An antibody Fv against a MoaD/ThiS family protein

The binder covers a largely helical surface of a MoaD/ThiS family protein from Nitrosopumilus sp., where a leucine lies among charged and polar side chains. All structures and binding effects here come from computer modelling, and none is measured.

Target sequence: MSSQIHITALYFASAKDATGRRKESIKLPEGTTIRELLLKITSIHPRITNILNTMQISVNYKVVVVDTILKEADEVALLPPVSGG

Starting design: VH: QVQLVQSGAEVKKPGASVKVSCRASGYTFDRDIFSWVRQAPGQGLEWMGWILARYDATDYSQKLQGRVTMTTDTSTNTVYMELRTLQSDDTAVYYCARTNLSDIPFPGYISGSVWGQGTTVTVSS VL: DVVMTQSPLSLPVTLGQPASISCRSSQSLVDQYGNNLLNWFQQGPGQSPRRLIYKVSNRDSGVPDRFSGSGSGTDFTLKISRVEAEDVGVYYCMQSLQVRVTFGGGTKVEIK

Computed backbone of the complex, before any changes:
């Protein structure tokens, strides 16, 4: 049995446009961080590269830091940046 | 203390391939991003692509898409860059560079904080 | 891709005098946390590039404090307060807002 986790990526707004989908299941090694997941997503969906560093990231509807370690069944949302003040 | 040691100079004919190695020492290999950057004689730096070995994740410059492949061998802490169908304008010094993911505050931030010594590839008929 | 434009192309400087290098990006380099993802690299004659400064103004380990960076958004500056002989070389800015990084064209600093 491998030490793998499965997470769900949720794509909103420009991330949905760049990936062409609303969600995606991604298999990752145990211990993977948000930072590493986002780089994996750019490899799968190269068009996201232009917006990645402007997006907000949440895990299970809670805004997180990029060093956050992912767990089995986590839902990771790529959200548009907040504009205005 | 962190070092990247690249393979030696290569002389190639047009149409051939070259595979440059970059061996990393003194740290955990599988969590780093490695980038390849080249510099033609008398010219500036041109980014070629990056690799994150643990996740089999790569991205290549559009100019080189289809001609470049980056791979790793984690048992030897080595990153490889293979450039195929060489032409004379591929003559350059090829550098590997690394960014430790723990050194950056935001995902997707790539900077070459440690560089290899460079590998000269000469393409001539 | 983000276009990085440096000026001047060549910068002859008298030893002990200041030097200033400009870098402009084709779009803002500010990320969602307010960081400006602009870096400066130095390449001495016959040497590999090395990073001097990251996130506009943070010096890497071992970089002398005569090097300083400033700017925000699209306009950035590298300053050397007193140029020393070992500072000769080509200086590059690089944006890392996008994972596909891009370099400026370079500024050659030389002693006149």
């Amino acid at each position: 049995m491998s030490s793998q986790i499965h997470i769900t990526a949720l794509y909103f707004a420009s991330a949905k446009d760049a990936t062409g989908r609303r969600k995606e299941s991604i298999k990752l090694p145990e211990g993977t961080t948000i930072r590493e997941l986002l780089l994996k997503i750019t490899s799968i969906h190269p068009r996201i590269t232009n917006i990645l560093n402007t997006m907000q990231i949440s895990v299970n509807y809670k805004v997180v830091v990029v060093d956050t370690i992912l767990k089995e069944a986590d839902e990771v949302a790529l959200l548009p940046p907040v504009s205005g003040g | 203390q962190v070092q990247l040691v690249q393979s030696g100079a290569e002389v190639k004919k047009p149409g051939a391939s070259v595979k440059v190695s970059c061996r990393a020492s003194g740290y955990t290999f599988d969590r780093d991003i490695f980038s390849w950057v080249r510099q033609a004689p008398g010219q500036g730096l041109e980014w070629m692509g990056w690799i994150l070995a643990r996740y089999d994740a790569t991205d290549y410059s559009q100019k080189l898409q289809g001609r470049v492949t980056m791979t790793t061998d984690t048992s030897t802490n080595t990153v490889y860059m293979e450039l195929r169908t060489l032409q004379s304008d591929d003559t350059a010094v090829y550098y590997c560079a690394r960014t430790n993911l723990s050194d950056i505050p935001f995902p997707g931030y790539i900077s070459g904080s440690v560089w290899g010594q460079g590998t000269t590839v000469t393409v001539s008929s | 891709d983000v276009v990085m434009t440096q000026s001047p192309l060549s910068l002859p400087v008298t030893l002990g005098q200041p030097a200033s290098i400009s870098c402009r990006s084709s779009q803002s380099l500010v990320d969602q946390y307010g960081n400006n993802l602009l870096n400066w690299f130095q390449q001495g004659p016959g040497q590999s590039p090395r990073r001097l400064i990251y996130k506009v103004s943070n010096r890497d380990s071992g970089v002398p404090d005569r090097f300083s960076g400033s700017g925000s958004g699209t306009d950035f500056t590298l300053k050397i307060s007193r140029v020393e002989a070992e500072d000769v070389g080509v200086y590059y800015c690089m944006q890392s807002l996008q994972v596909r990084v891009t370099f400026g064209g370079g500024t050659k600093v030389e002693i006149k």

Numbering runs sequentially along each chain. Binder residues are marked VH or VL, and unmarked residues belong to the target. Each variant is built on and compared with the template, the best design so far.

1. Problem: VH G108 in CDR-H3 grazes target L39, and VL V99 in CDR-L3 rests against T49. What does VH G108A + VL V99A do? Solution: Predicted binding is about the same, and the template stays. VH A108 has no steady contact and VL A99 only brushes T49, suggesting that neither original contact is essential.

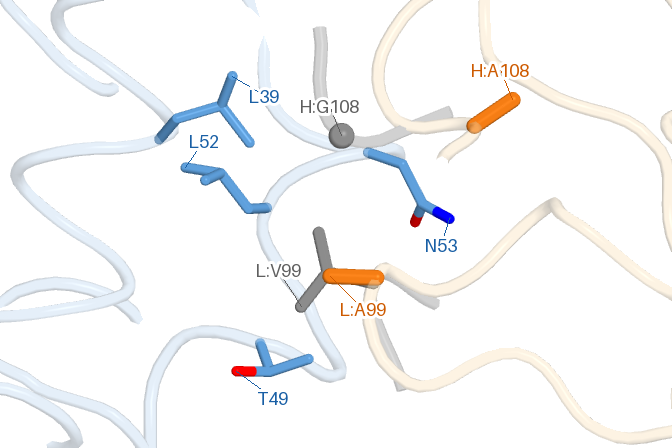
VH G108A + VL V99A near target L39, T49, L52 and N53, with old side chains gray, new ones orange and target residues blue. Each close-up shows one of several predicted models, with close polar atoms joined by dashes; the text counts only contacts that most of the models share.

2. Problem: VH I104 in CDR-H3 lies against target R35 and hydrogen-bonds to it through the backbone. How does VH I104L fare? Solution: The prediction is level, so the template stands. Leucine keeps both interactions, as might be expected of a similarly sized hydrophobic residue.

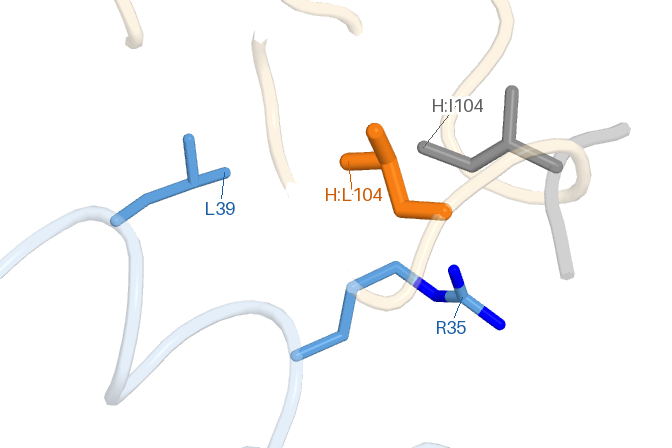
VH I104L beside target R35 and L39.

3. Problem: VH Y55 in CDR-H2 covers target P29, T32 and E36, hydrogen-bonding to the last two and, through its backbone, to K40. VH G108 skims L39. What follows from VH Y55R + G108R? Solution: The pair is predicted to impair binding and is dropped. VH R55 forms a salt bridge with E36 but loses the K40 bond, while VH R108 reaches N53. Hydrogen bonds from VH R54 to E30 and VL L97 to N53 also disappear, so the arginines may unsettle their neighbours, though neither can be singled out.

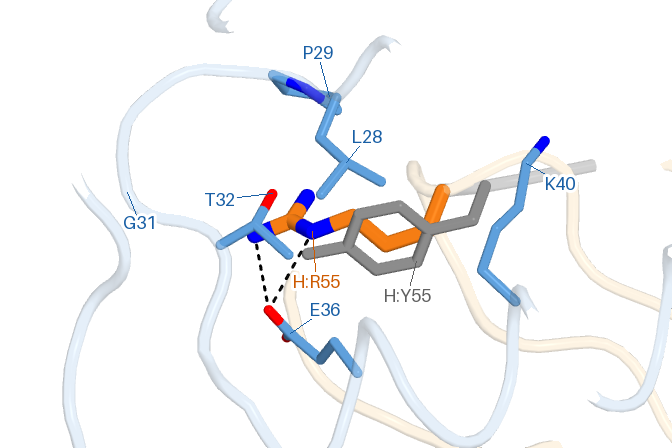
VH Y55R among target P29, T32, E36 and K40.

4. Problem: What happens when VH Y55S replaces that same ring over target P29, T32 and E36? Solution: Predicted affinity hardly moves, and the template keeps tyrosine. Serine makes no lasting contact, but VH L52 now meets E36 and VH R54 forms a salt bridge with it, which may compensate.

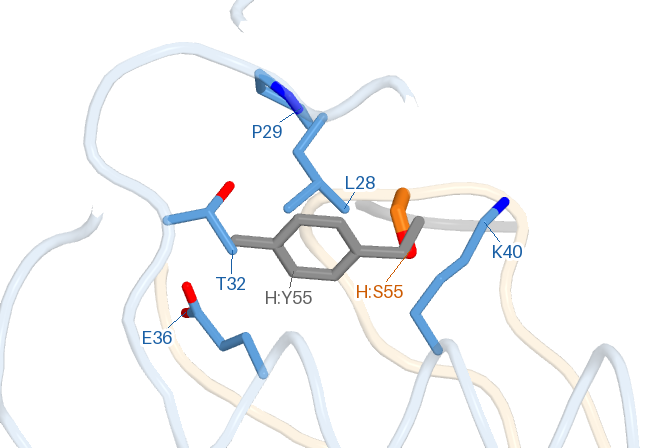
VH Y55S with target P29, T32, E36 and K40.

5. Problem: VH R31 in CDR-H1 forms a salt bridge with target E36 and bonds to the G31 backbone, while VH I104 contacts R35. What does VH R31W + I104L bring? Solution: Predicted affinity falls, and the template is unchanged. Tryptophan only grazes G31 and E36, and leucine keeps just the backbone bond to R35. Since VH I104L alone is neutral, the likely cause is a bulky, uncharged ring beside acidic E36.

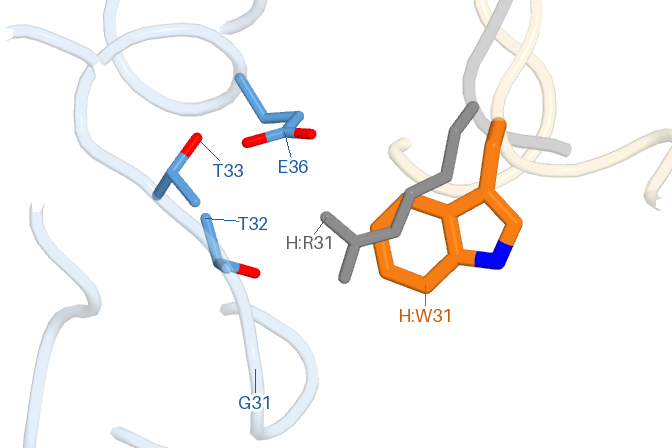
VH R31W near target G31, T32, T33 and E36.

6. Problem: VH D56 in CDR-H2 lightly touches target K40 and S43. How does VH D56L compare? Solution: It comes out behind in the prediction and is discarded. Leucine finds no steady partner, and VH P107 replaces VH F106 against target L52. These contacts explain little, although aspartate may support the loop's shape or attract K40.

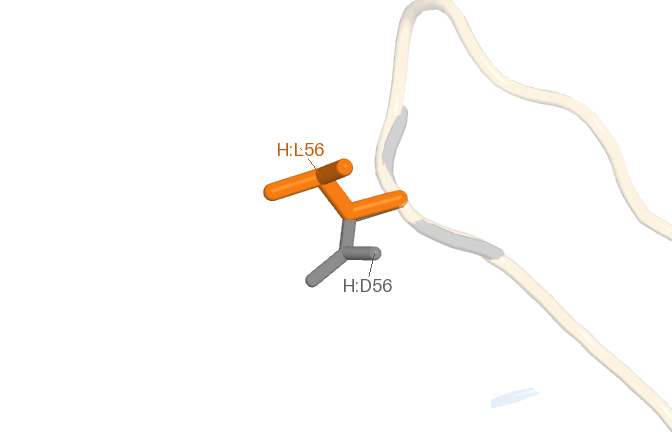
VH D56L, with no target residue close enough to draw.

7. Problem: The backbone of VH T58 in CDR-H2 hydrogen-bonds to target S43. What is the effect of VH T58R? Solution: It is predicted to improve binding and joins the template. The S43 bond persists with no new contact, while VH P107 leaves R35 and VL Q98 loses its packing against N50. The contacts do not explain the gain.

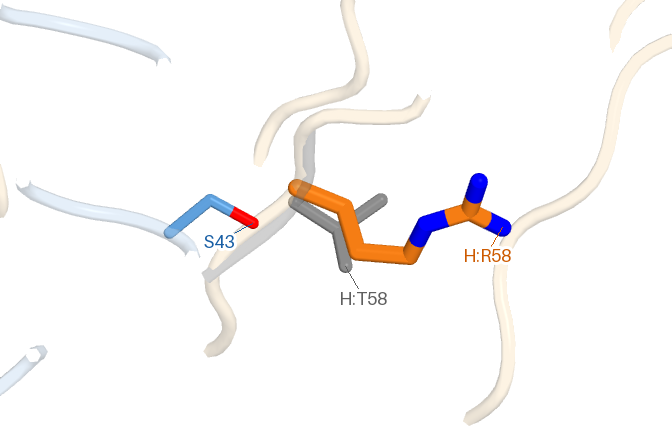
VH T58R beside target S43.

8. Problem: In this template, VH Y55 touches target L28, P29, T32, E36 and K40, while VH L101 in CDR-H3 has no steady contact. Where does VH Y55H + L101Q land? Solution: It comes out ahead in the prediction, and both mutations carry forward. Histidine keeps the T32 and K40 bonds, glutamine hydrogen-bonds to E36, VH L52 meets E36, and the VH D56 backbone bonds to K40. A polar partner for E36 plausibly helps, but the two mutations are not tested separately.

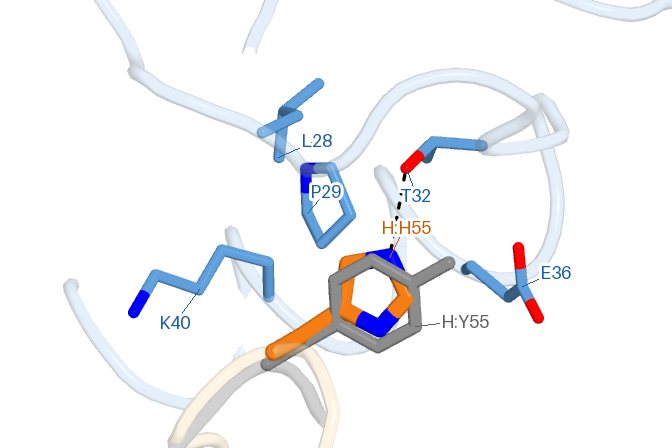
VH Y55H among target L28, P29, T32, E36 and K40.

9. Problem: VH W50 in CDR-H2 presses against target L39, and VL R100 in CDR-L3 against T49. What comes of VH W50I + VL R100S? Solution: Predicted affinity falls sharply, so neither is kept. Isoleucine still reaches L39, but serine merely brushes N50. VH A57 gains contact with L39 and VH D59 with T49, while VH D56 loses its K40 bond. Shrinking two large side chains probably leaves the interface less well filled, though either could dominate.

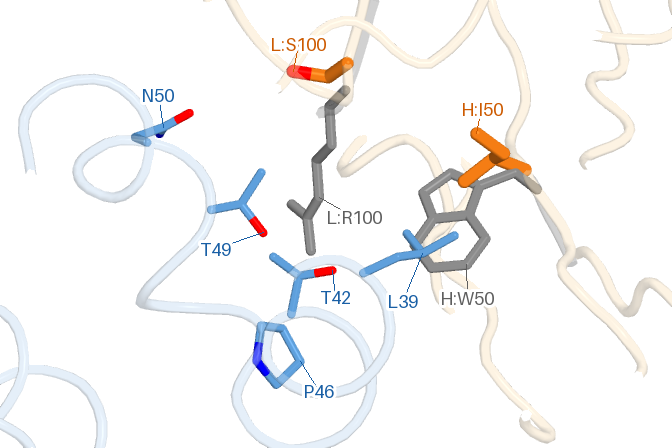
VH W50I + VL R100S near target L39, T42, P46, T49 and N50.

10. Problem: VL Q32 in CDR-L1 bonds to the backbone of target M55, and VL Q98 in CDR-L3 rests on N50. What does VL Q32V + Q98K change? Solution: Predicted binding stays similar, and the template remains. Valine touches T54 and makes a backbone-to-backbone bond with N53, while lysine lies against N50 and bonds to its backbone. The new contacts seem to balance the lost one.

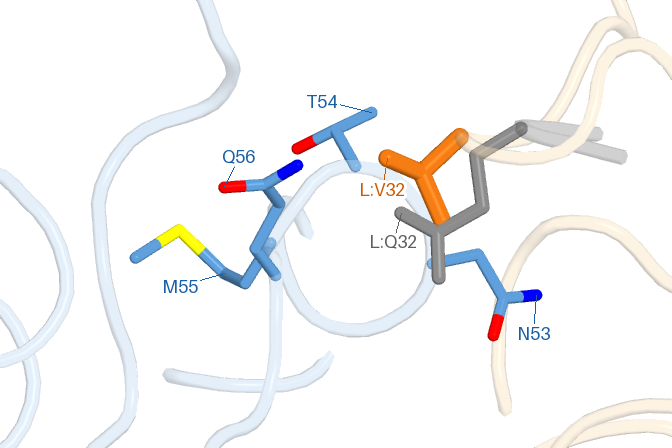
VL Q32V beside target N53, T54, M55 and Q56.

11. Problem: VH R58 bonds to target S43 through its backbone, and VH Q101 hydrogen-bonds to E36. How does VH R58S + Q101L perform? Solution: This variant comes out behind in the prediction and is set aside. Serine keeps the S43 bond. Leucine contacts R35, E36 and L39 and adds a backbone bond to R35, but the E36 hydrogen bond goes, as does VH R54's contact with P29. Losing glutamine's polarity, the arginine or both may be responsible.

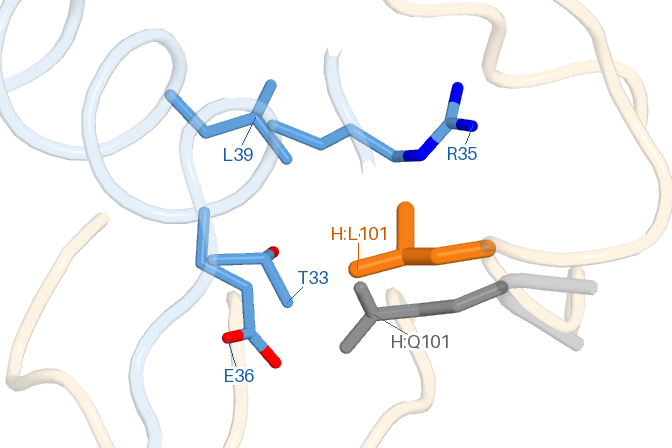
VH Q101L near target T33, R35, E36 and L39.

12. Problem: In CDR-H2, VH L52 lies against target E36 and L39, while VH R54 touches P29 and bonds to the E30 backbone. What about VH L52M + R54Q? Solution: The mutations are predicted to impair binding and are not adopted. Methionine preserves both contacts, whereas glutamine only skims P29 and E36. That points toward the loss of arginine's reach, without isolating it.

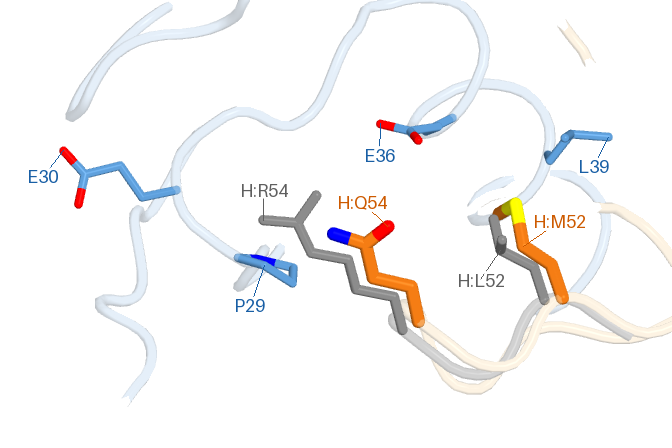
VH L52M + R54Q with target P29, E30, E36 and L39.

13. Problem: VH R31 forms its salt bridge with target E36, and VH I104 holds R35. What results from VH R31K + I104L? Solution: The prediction shows little difference, leaving the template in place. Both new residues only graze their partners, so the salt bridge appears dispensable. Lysine may be tolerated better than tryptophan because it remains flexible and positive.

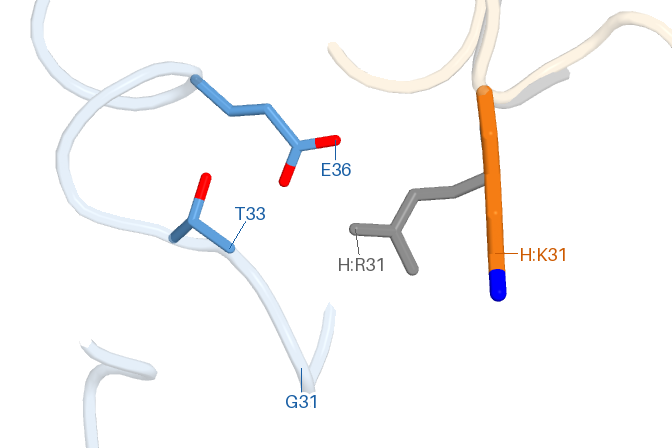
VH R31K near target G31, T33 and E36.

14. Problem: VL Y33 in CDR-L1 brushes target V64 and V65. How does VL Y33E turn out? Solution: Predicted affinity holds steady, and the template is retained. Glutamate has no stable contact, although VL Q32 gains a bond to the T54 backbone. This position probably contributes little.

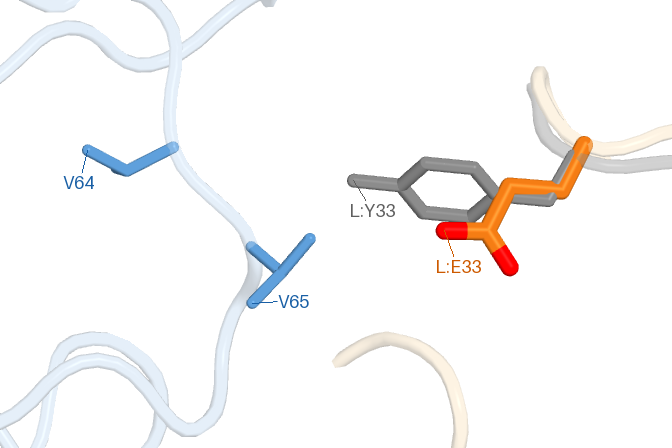
VL Y33E beside target V64 and V65.

15. Problem: In CDR-H3, VH P107 rests against target N53, and VH G112 has no steady contact. What does VH P107W + G112L do? Solution: Predicted affinity rises, and both mutations enter the template. Neither new residue steadily touches the target, but VH Y109 now lies against R35. Replacing a proline and a glycine may reshape the loop, with each mutation's share unknown.

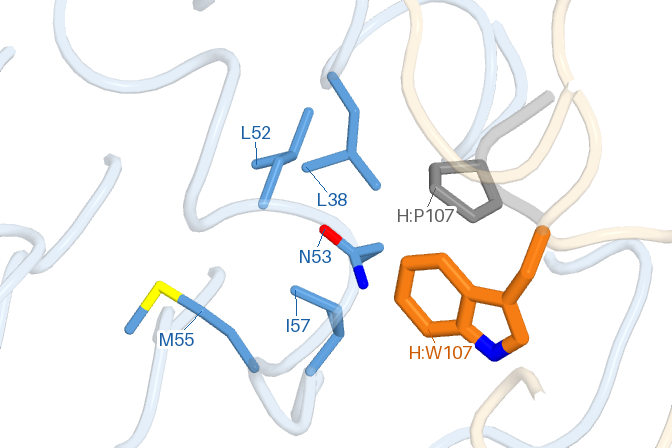
VH P107W with target L38, L52, N53, M55 and I57.

The best design carries VH Y55H + T58R + L101Q + P107W + G112L, with VL unchanged. It comes out far ahead of the start in the prediction, and its interface is modelled with confidence.

Final design: VH: QVQLVQSGAEVKKPGASVKVSCRASGYTFDRDIFSWVRQAPGQGLEWMGWILARHDARDYSQKLQGRVTMTTDTSTNTVYMELRTLQSDDTAVYYCARTNQSDIPFWGYISLSVWGQGTTVTVSS VL: DVVMTQSPLSLPVTLGQPASISCRSSQSLVDQYGNNLLNWFQQGPGQSPRRLIYKVSNRDSGVPDRFSGSGSGTDFTLKISRVEAEDVGVYYCMQSLQVRVTFGGGTKVEIK

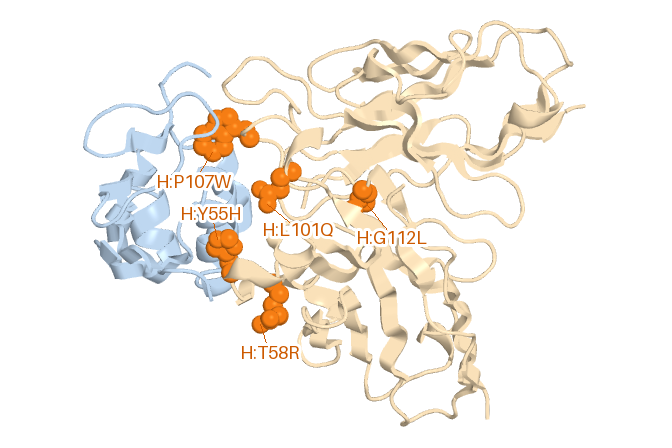
The final complex, with the target pale blue, the binder pale orange and side chains that differ from the start as orange spheres.

The predictions favor a binder that surrounds target L39 with hydrophobic side chains, here VH I33, VH W50, VH L52, VH Y109 and VL V99. They favor polar partners for E36, with glutamine at VH 101 and a positive residue at VH 31. Target R35 is held by VH Q101, CDR-H3 backbone bonds and packing from VH I104 and VH Y109. In CDR-H2, where backbone bonds engage K40 and S43, the favored combination is arginine at VH 54 and VH 58, histidine at VH 55 and aspartate at VH 56. VH W107 and VH L112 are favored as a pair, apparently acting indirectly.

The predictions argue against tryptophan at VH 31, leucine at VH 56, and the pairs VH Y55R + G108R, VH L52M + R54Q and VH R58S + Q101L. Above all, they disfavor shrinking VH W50 and VL R100 together.